Designing a nanobody against an MPN domain-containing protein

Our target is an MPN domain-containing protein, or possibly just one domain of it. The site we will look at spans several strands, a bit of helix and an adjoining loop, and it mixes glutamates and tyrosines with basic side chains.

Here is the target sequence: MIYLETYLDDDRLPVIEKTKICEEKVTLNNPELIFNFLNKYLRLGKRTEEYVYLICFDTKSHPLGLFEISHGTVNSAVLSPREIYMKALLCGAANIVMVHNHPSGDVSPSQVDMNAMERIKSVGELLSLPLMDFIICGDISYFSAKKQSIL

And here is the nanobody we start from: QVQLQESGGGLVQAGGSLRLSCAASERISSFKVMGWFRQGPGKEREFAAAIRVRAGRTYYADSVKGRFTISRDNDKNTVYLQMNSLKPDDTAVYYCAAAKKLTHPFGDEAEDYDYWGQGTQVTVSS

Predicted starting complex, target first:
């Protein structure tokens, strides 16, 4: 599993920096596997701040990698579809999953979460880069928009 | 051979500010992460702040969040820790650290780091 970051090179062009966070080949094709992986390797259930991650997948649903979109005081301006899909396109993603945590442990989506999900979903449909799930992680449980038939 | 040299420590009154510097012997962009750890009297070394050197993303311990700011200057091969609103509990030896590989993306574990400075003393009087 690869952690991905974007930065600008000396010519101000975007490049991806890769960091391997797991040597094992991982399967992340359902929300429970994603939740367990992120809690184990990123310790999301123990974080005191909100984190937002983007997981990118290839056409065979193999994970290409994981981006951190933001952490700390997260708002709708930070969840810009432009930045999310720029990263997905740069790594050649065929589809994506969005994940964030609620440090409270209450995994119910807020109205801000639902609005962000709908914007990201709509842009994904236009780009043929579908949002396959929108997951909210707590310490011991998760919400999956896909499992709730919202997505 | 990587060398890290801290500076900027000293004595300050509670509520004051200090800026620590960590100069590296090679370009800091060769590291994935640089960070600051601290060890108070009779305590174990603890995480304070880290920066993903190329991407610029920062991470902070809860005890310093909002008061400390980590930053970098690639041209000077230097990482900084701006410490504001200092408290007596901030009294410690502050260590700069760097790593070229990570097993975790946060850099908040001392075992993530391969290179360490010798430390600079910060003393906060009441």
């Amino acid at each position: 599993m690869i952690y991905l970051e974007t930065y600008l090179d000396d010519d101000r062009l975007p490049v991806i920096e890769k960091t391997k966070i797991c040597e094992e080949k991982v399967t992340l094709n359902n929300p429970e596997l994603i939740f367990n992986f992120l809690n184990k390797y990123l310790r999301l259930g123990k974080r005191t701040e909100e984190y937002v991650y983007l997981i990118c997948f290839d056409t065979k649903s193999h994970p290409l990698g994981l981006f951190e979109i933001s952490h700390g005081t997260v708002n709708s301006a930070v969840l810009s579809p432009r930045e999310i899909y720029m990263k997905a396109l740069l790594c050649g993603a065929a589809n994506i999953v969005m994940v964030h945590n609620h440090p409270s442990g209450d995994v119910s989506p807020s109205q801000v979460d639902m609005n962000a999900m709908e914007r990201i979903k709509s842009v994904g449909e236009l780009l043929s880069l579908p949002l396959m799930d929108f997951i909210i992680c707590g310490d011991i449980s998760y919400f999956s928009a896909k499992k709730q038939s919202i997505l | 051979q990587v060398q890290l040299q801290e500076s900027g420590g000293g004595l300050v009154q509670a509520g004051g500010s200090l800026r620590l510097s960590c100069a590296a012997s090679e370009r800091i962009s060769s590291f994935k992460v640089m960070g600051w750890f601290r060890q108070g009297p009779g305590k174990e070394r603890e995480f304070a702040a880290a920066i993903r050197v190329r991407a610029g993303r920062t991470y902070y311990a809860d005890s310093v969040k909002g008061r400390f700011t980590i930053s970098r200057d690639n041209d000077k091969n230097t990482v900084y820790l701006q410490m504001n609103s200092l408290k007596p509990d901030d009294t410690a030896v502050y260590y700069c650290a760097a790593a070229k590989k990570l097993t975790h993306p946060f850099g908040d574990e001392a075992e993530d780091y391969d290179y360490w400075g010798q430390g600079t003393q910060v003393t906060v009087s009441s």

Numbering runs sequentially along each chain, without an antibody scheme. Every structure and effect on binding here is a computed guess, presumably a reasonable one, and none is measured.

In the starting model, the binder's CDR2 loop reaches target Glu5, Glu17 and Glu68, while CDR1 also meets Glu17. CDR3 lies against target Tyr3, Leu42, Arg43, Arg47 and Tyr51. Each trial mutates the best design so far and is judged against it.

Trial 1. The model suggests that Leu102→Asn, in CDR3, leaves affinity for the target higher than before. Both side chains only graze target Thr19 and Lys20, so the contacts don't explain the gain. Perhaps an amide suits these polar neighbours better than a greasy leucine does. We carry Asn102 forward.

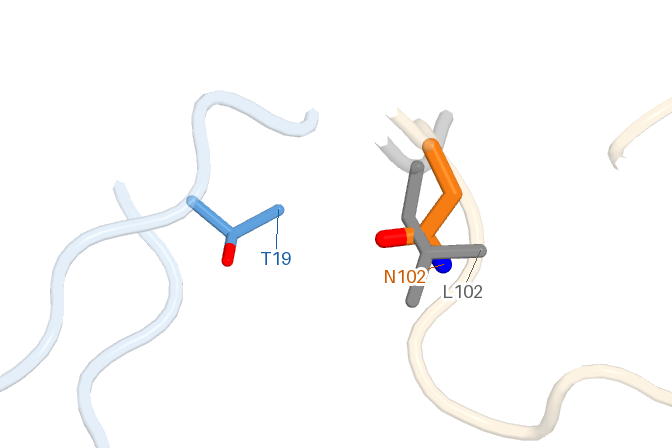
Leu102→Asn beside target Thr19, with the old side chain gray, the new one orange and the target blue. Only one of the repeated predictions is pictured each time, with dashes for its possible hydrogen bonds; only those that persist from model to model count as bonds in the text.

Trial 2. Arg54→Pro/Arg57→Leu, both in CDR2: predicted binding deteriorates sharply. Binder Arg54 had a salt bridge to target Glu17, whereas proline simply rests against Glu5, Tyr7 and Glu17. Binder Leu57 still touches target Glu68, but lacks the arginine's salt bridge there and its hydrogen bonds to the backbone of Glu68 and Ile69. Taking positive charges away from an acidic surface is a plausible cause, though this trial cannot apportion the blame. We keep neither mutation.

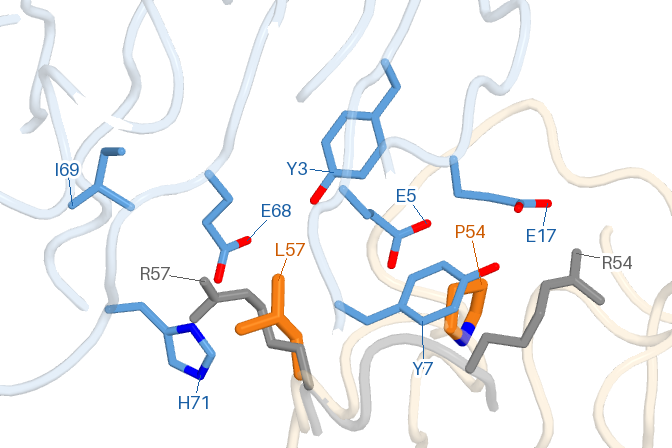
Arg54→Pro/Arg57→Leu, with target residues including Glu5, Tyr7, Glu17 and Glu68.

Trial 3. Following Arg52→Leu/Phe106→Met, in CDR2 and CDR3, computed affinity decreases. Binder Leu52 stays against target Glu5 but gives up the arginine's salt bridge to it and a hydrogen bond to Thr19. Binder Met106 meets target Leu42, Arg47 and Tyr51, just as phenylalanine did. That makes position 52 the likelier culprit, although contacts shift elsewhere too, with binder Arg57 now pairing with target Glu5. Both mutations are dropped.

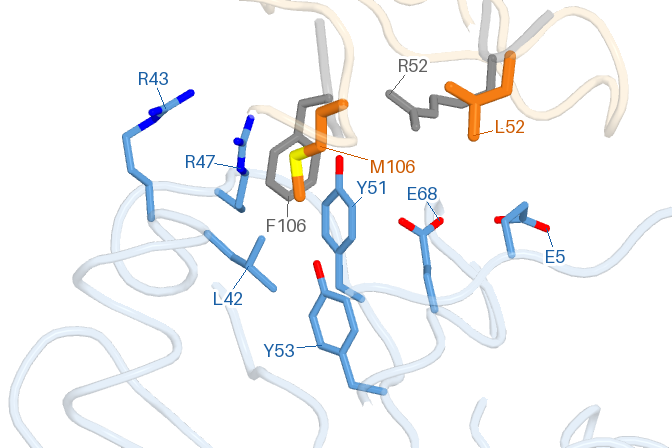
Arg52→Leu/Phe106→Met, with target residues including Glu5, Leu42, Arg47 and Tyr51.

Trial 4. According to the structural model, Arg57→Pro/His104→Asn, in CDR2 and CDR3, leaves binding essentially unaffected. Proline gives up the arginine's salt bridge and hydrogen bonds and only skims target Glu68 and His71. Binder position 104 is barely engaged before or after. Elsewhere, binder Lys32 loses its salt bridge to target Glu17, while binder Pro105 gains contact with target Ile21. So the many contacts of Arg57 seem dispensable, unless other changes compensate. With no gain, the pair is set aside.

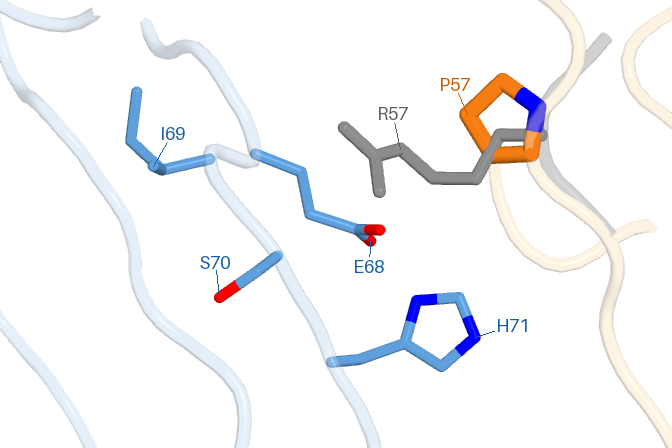
Arg57→Pro beside target Glu68, Ile69, Ser70 and His71.

Trial 5. In the Ala55→Tyr/Arg57→Tyr variant, predicted recognition of the target is far poorer than in the best design so far. These CDR2 positions had faced target Glu5 and the Glu68 region, respectively. Now the model cannot place the binder reliably, so we have no new contacts to read. Two bulky rings may crowd the loop, but that is a guess. We discard both.

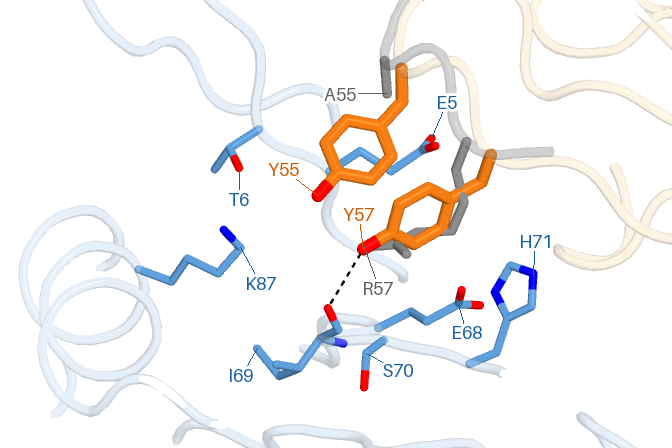
Ala55→Tyr/Arg57→Tyr, with target residues including Glu5, Thr6, Glu68 and His71.

Trial 6. The model suggests that Val33→Ala/Phe106→Pro raises affinity. Binder position 33, in CDR1, has no lasting contact in either form. In CDR3, proline keeps contact with target Arg47 but lets go of Leu42 and Tyr51. Meanwhile binder Lys32 and Asn102 settle against target Thr19, and Asn102 gains a hydrogen bond to the backbone of target Lys20, though binder Arg52 loses its bond to target Thr19. Proline may favor a better-fitting loop shape, but we cannot separate its effect from the alanine's. Both join Asn102 in the best design so far.

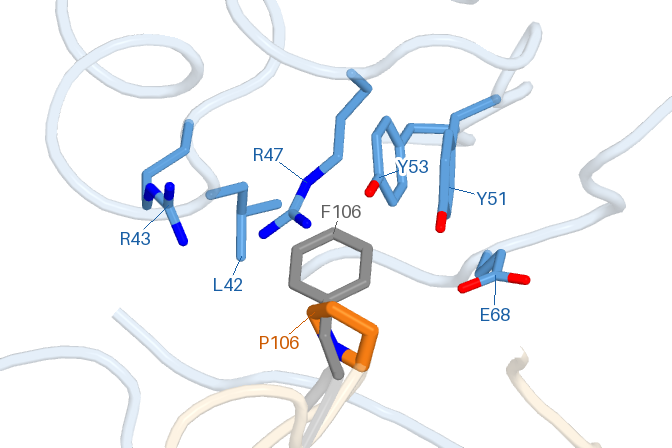
Phe106→Pro, with target residues including Leu42, Arg47 and Tyr51.

Trial 7. Ala55→Leu, in CDR2: modelled binding deteriorates. Alanine touched target Glu5, and leucine reaches Tyr7 as well. But binder Arg52 no longer nestles against target Glu5, nor binder Lys32 against target Thr19. The larger side chain seems to gain its contact at the expense of others, so alanine stays.

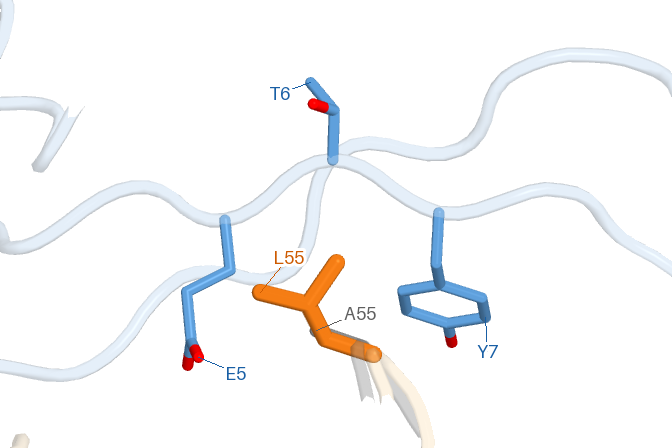
Ala55→Leu beside target Glu5, Thr6 and Tyr7.

Trial 8. After Asn102→Asp/Asp108→Trp, both in CDR3, expected affinity decreases. Binder Asp102 remains against target Thr19 and Lys20 but loses the backbone hydrogen bond, possibly because aspartate lacks the amide's donor group. Binder Trp108 leans on target Arg47, where aspartate had salt bridges to both Arg43 and Arg47. Either loss could matter, and we keep neither mutation.

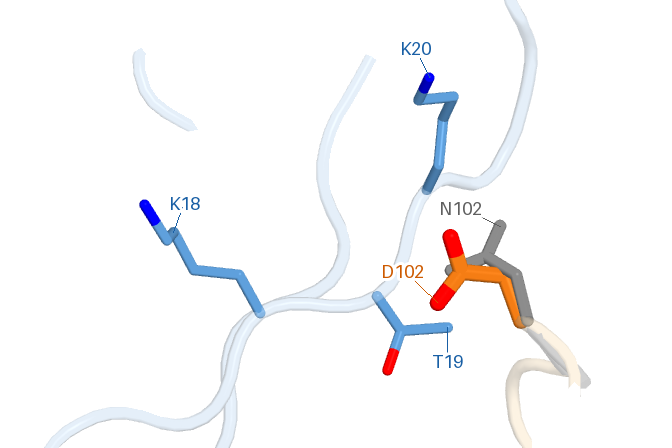
Asn102→Asp beside target Lys18, Thr19 and Lys20.

Trial 9. According to the structural model, Arg54→Ile, in CDR2, greatly decreases binding. Isoleucine touches target Tyr7 and Glu17 but cannot make the arginine's salt bridge to Glu17. Binder Asn102 also loses its hydrogen bond to target Lys20. This single mutation, in line with trial 2, suggests that the spot calls for a long chain to lie on the tyrosine and a positive tip for the glutamate. We retain Arg54.

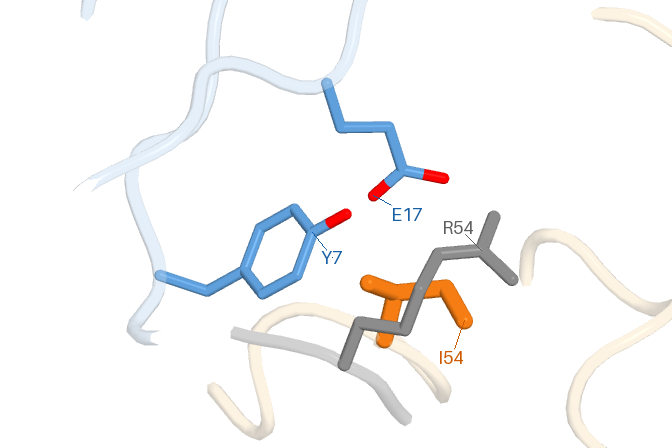
Arg54→Ile beside target Tyr7 and Glu17.

Trial 10. In the Lys32→Phe variant, computed recognition of the target is about equal to that of the best design so far. This CDR1 lysine had a salt bridge to target Glu17 and hydrogen bonds to Thr19 and the Lys18 backbone. Phenylalanine lies against target Glu17 and Thr19 instead, and its broad ring may make up for the lost polar bonds. With nothing gained, lysine stays.

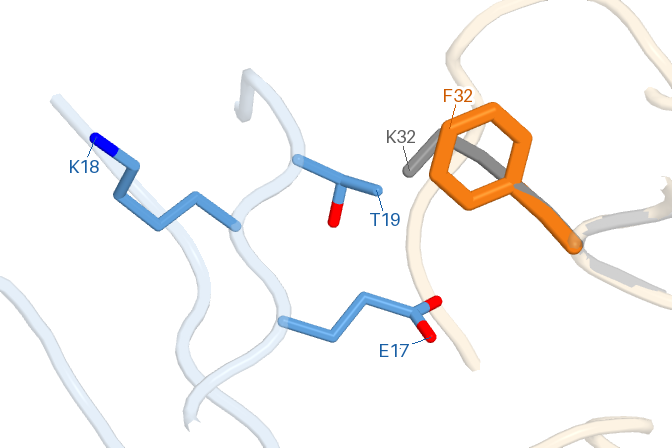
Lys32→Phe beside target Glu17, Lys18 and Thr19.

Trial 11. The model suggests that Asp108→Val, in CDR3, leaves affinity lower than before. Aspartate paired with target Arg43 and Arg47, while valine finds no consistent partner. No other contact changes, so this is fairly clean evidence that a negative charge suits those arginines. We hold on to Asp108.

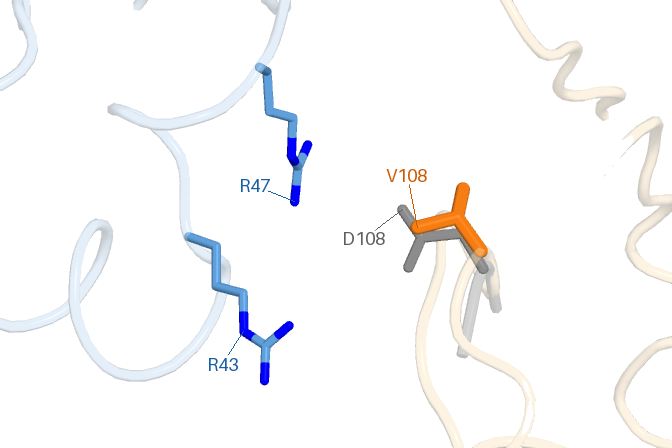
Asp108→Val beside target Arg43 and Arg47.

Trial 12. Arg52→Lys, in CDR2: predicted binding deteriorates steeply. The charge is the same, yet lysine hardly reaches target Tyr3 and Glu5, and the arginine's salt bridge to Glu5 is gone. Binder Arg57 picks up that glutamate but loses its hydrogen bond to target Ile69. Presumably arginine's extra reach and flat guanidinium group matter here, so it stays.

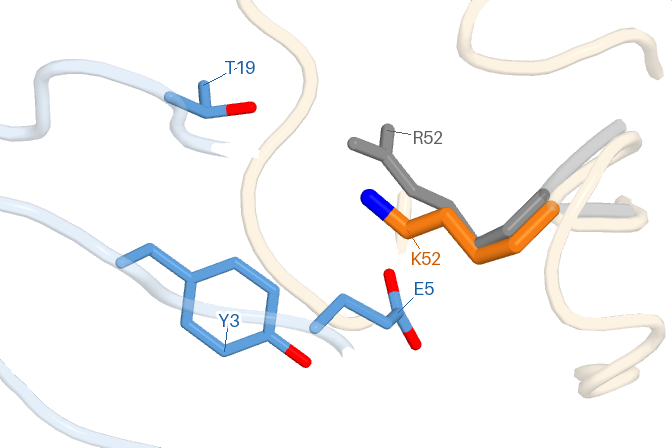
Arg52→Lys beside target Tyr3, Glu5 and Thr19.

Trial 13. With Ala55→Pro/Pro105→Glu, in CDR2 and CDR3, modelled affinity falls a long way. The original residues rested on target Glu5 and Tyr3, respectively, and the variant has no trustworthy placement to compare. Adding a proline to one loop and removing one from another could reshape both, but contacts cannot confirm that. Neither is kept.

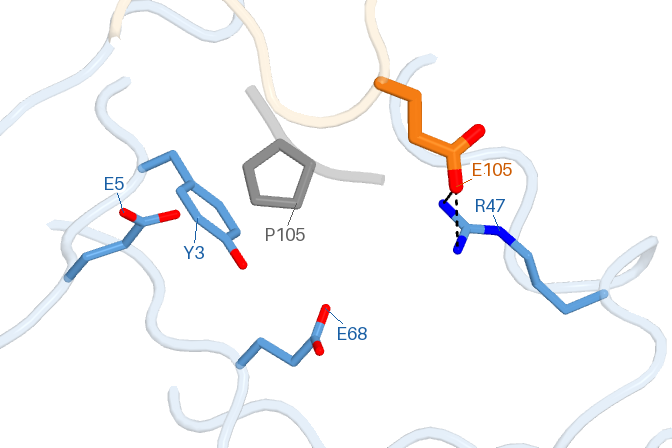
Pro105→Glu with target Tyr3, Glu5, Arg47 and Glu68.

Trial 14. According to the structural model, Tyr59→Phe/Asp108→Asn, in CDR2 and CDR3, severely decreases binding. The first mutation removes the hydroxyl from a residue that hydrogen-bonded to target Glu68. The second neutralizes a partner of target Arg43 and Arg47. The model finds no dependable arrangement for the complex, so blaming either loss is only an inference. We drop both mutations.

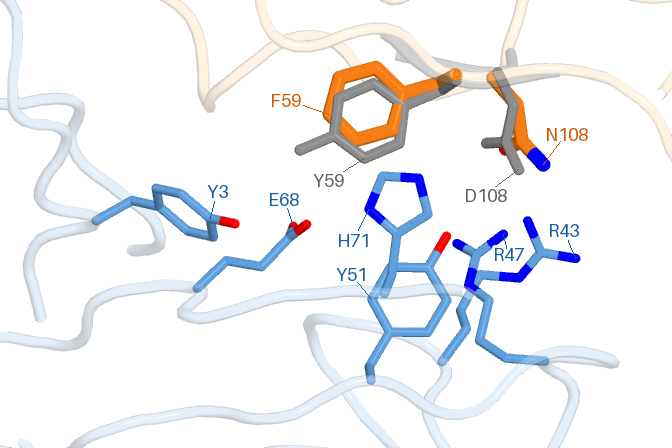
Tyr59→Phe/Asp108→Asn laid onto the earlier design's pose, with target residues including Arg43, Arg47, Glu68 and His71.

Trial 15. In the Arg52→His/Asp108→Phe variant, again spanning CDR2 and CDR3, predicted recognition is much poorer. The old side chains made salt bridges to target Glu5 and to Arg43 and Arg47, respectively. The new binding geometry is too uncertain to interpret, but the result fits the losses seen when each position changes alone. This pair is also discarded.

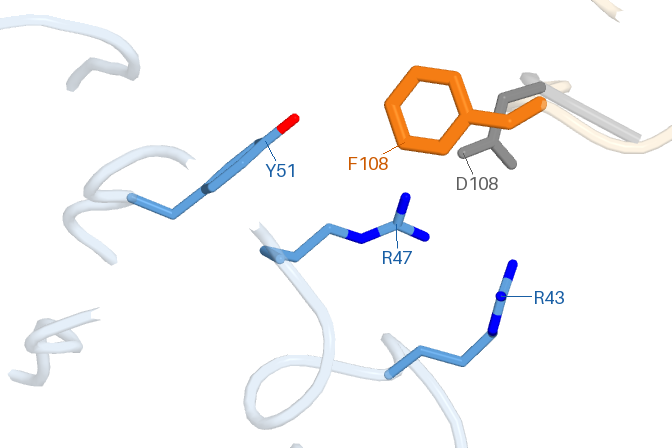
Asp108→Phe laid onto the earlier design's pose, with target Arg43, Arg47 and Tyr51.

That leaves the design from trial 6 as the best overall. It carries Val33→Ala/Leu102→Asn/Phe106→Pro, has a confidently modelled interface, and is predicted to bind far better than the start.

Here is its sequence: QVQLQESGGGLVQAGGSLRLSCAASERISSFKAMGWFRQGPGKEREFAAAIRVRAGRTYYADSVKGRFTISRDNDKNTVYLQMNSLKPDDTAVYYCAAAKKNTHPPGDEAEDYDYWGQGTQVTVSS

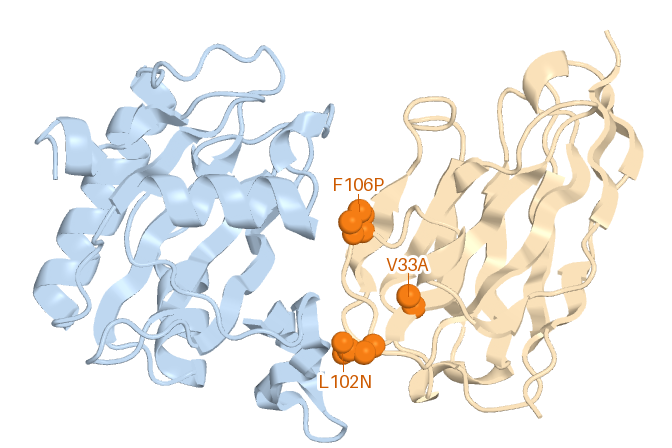
The whole final complex, with the target pale blue, the binder pale orange and the side chains that differ from the start as orange spheres.

So what does this target want? The predictions favor well-placed complementary charges: binder Arg52 at target Glu5, binder Arg54 at target Tyr7 and Glu17, and binder Asp108 at target Arg43 and Arg47. Around these, they favor a small alanine at binder position 55, an asparagine at 102 beside target Thr19 and Lys20, and binder Ala33 and Pro106 taken together.

Binder Tyr59 and Pro105 look worth keeping, though each is changed only as part of a pair. Binder Lys32 appears more negotiable, as perhaps does Arg57. Binder Thr58, Asp62, Lys65 and Glu109 add polar contacts that remain untested.

The predictions argue against hydrophobic replacements for the three key charges, against lysine as a stand-in for binder Arg52, and against extra bulk at binder position 55, even when the new side chain touches more of the target.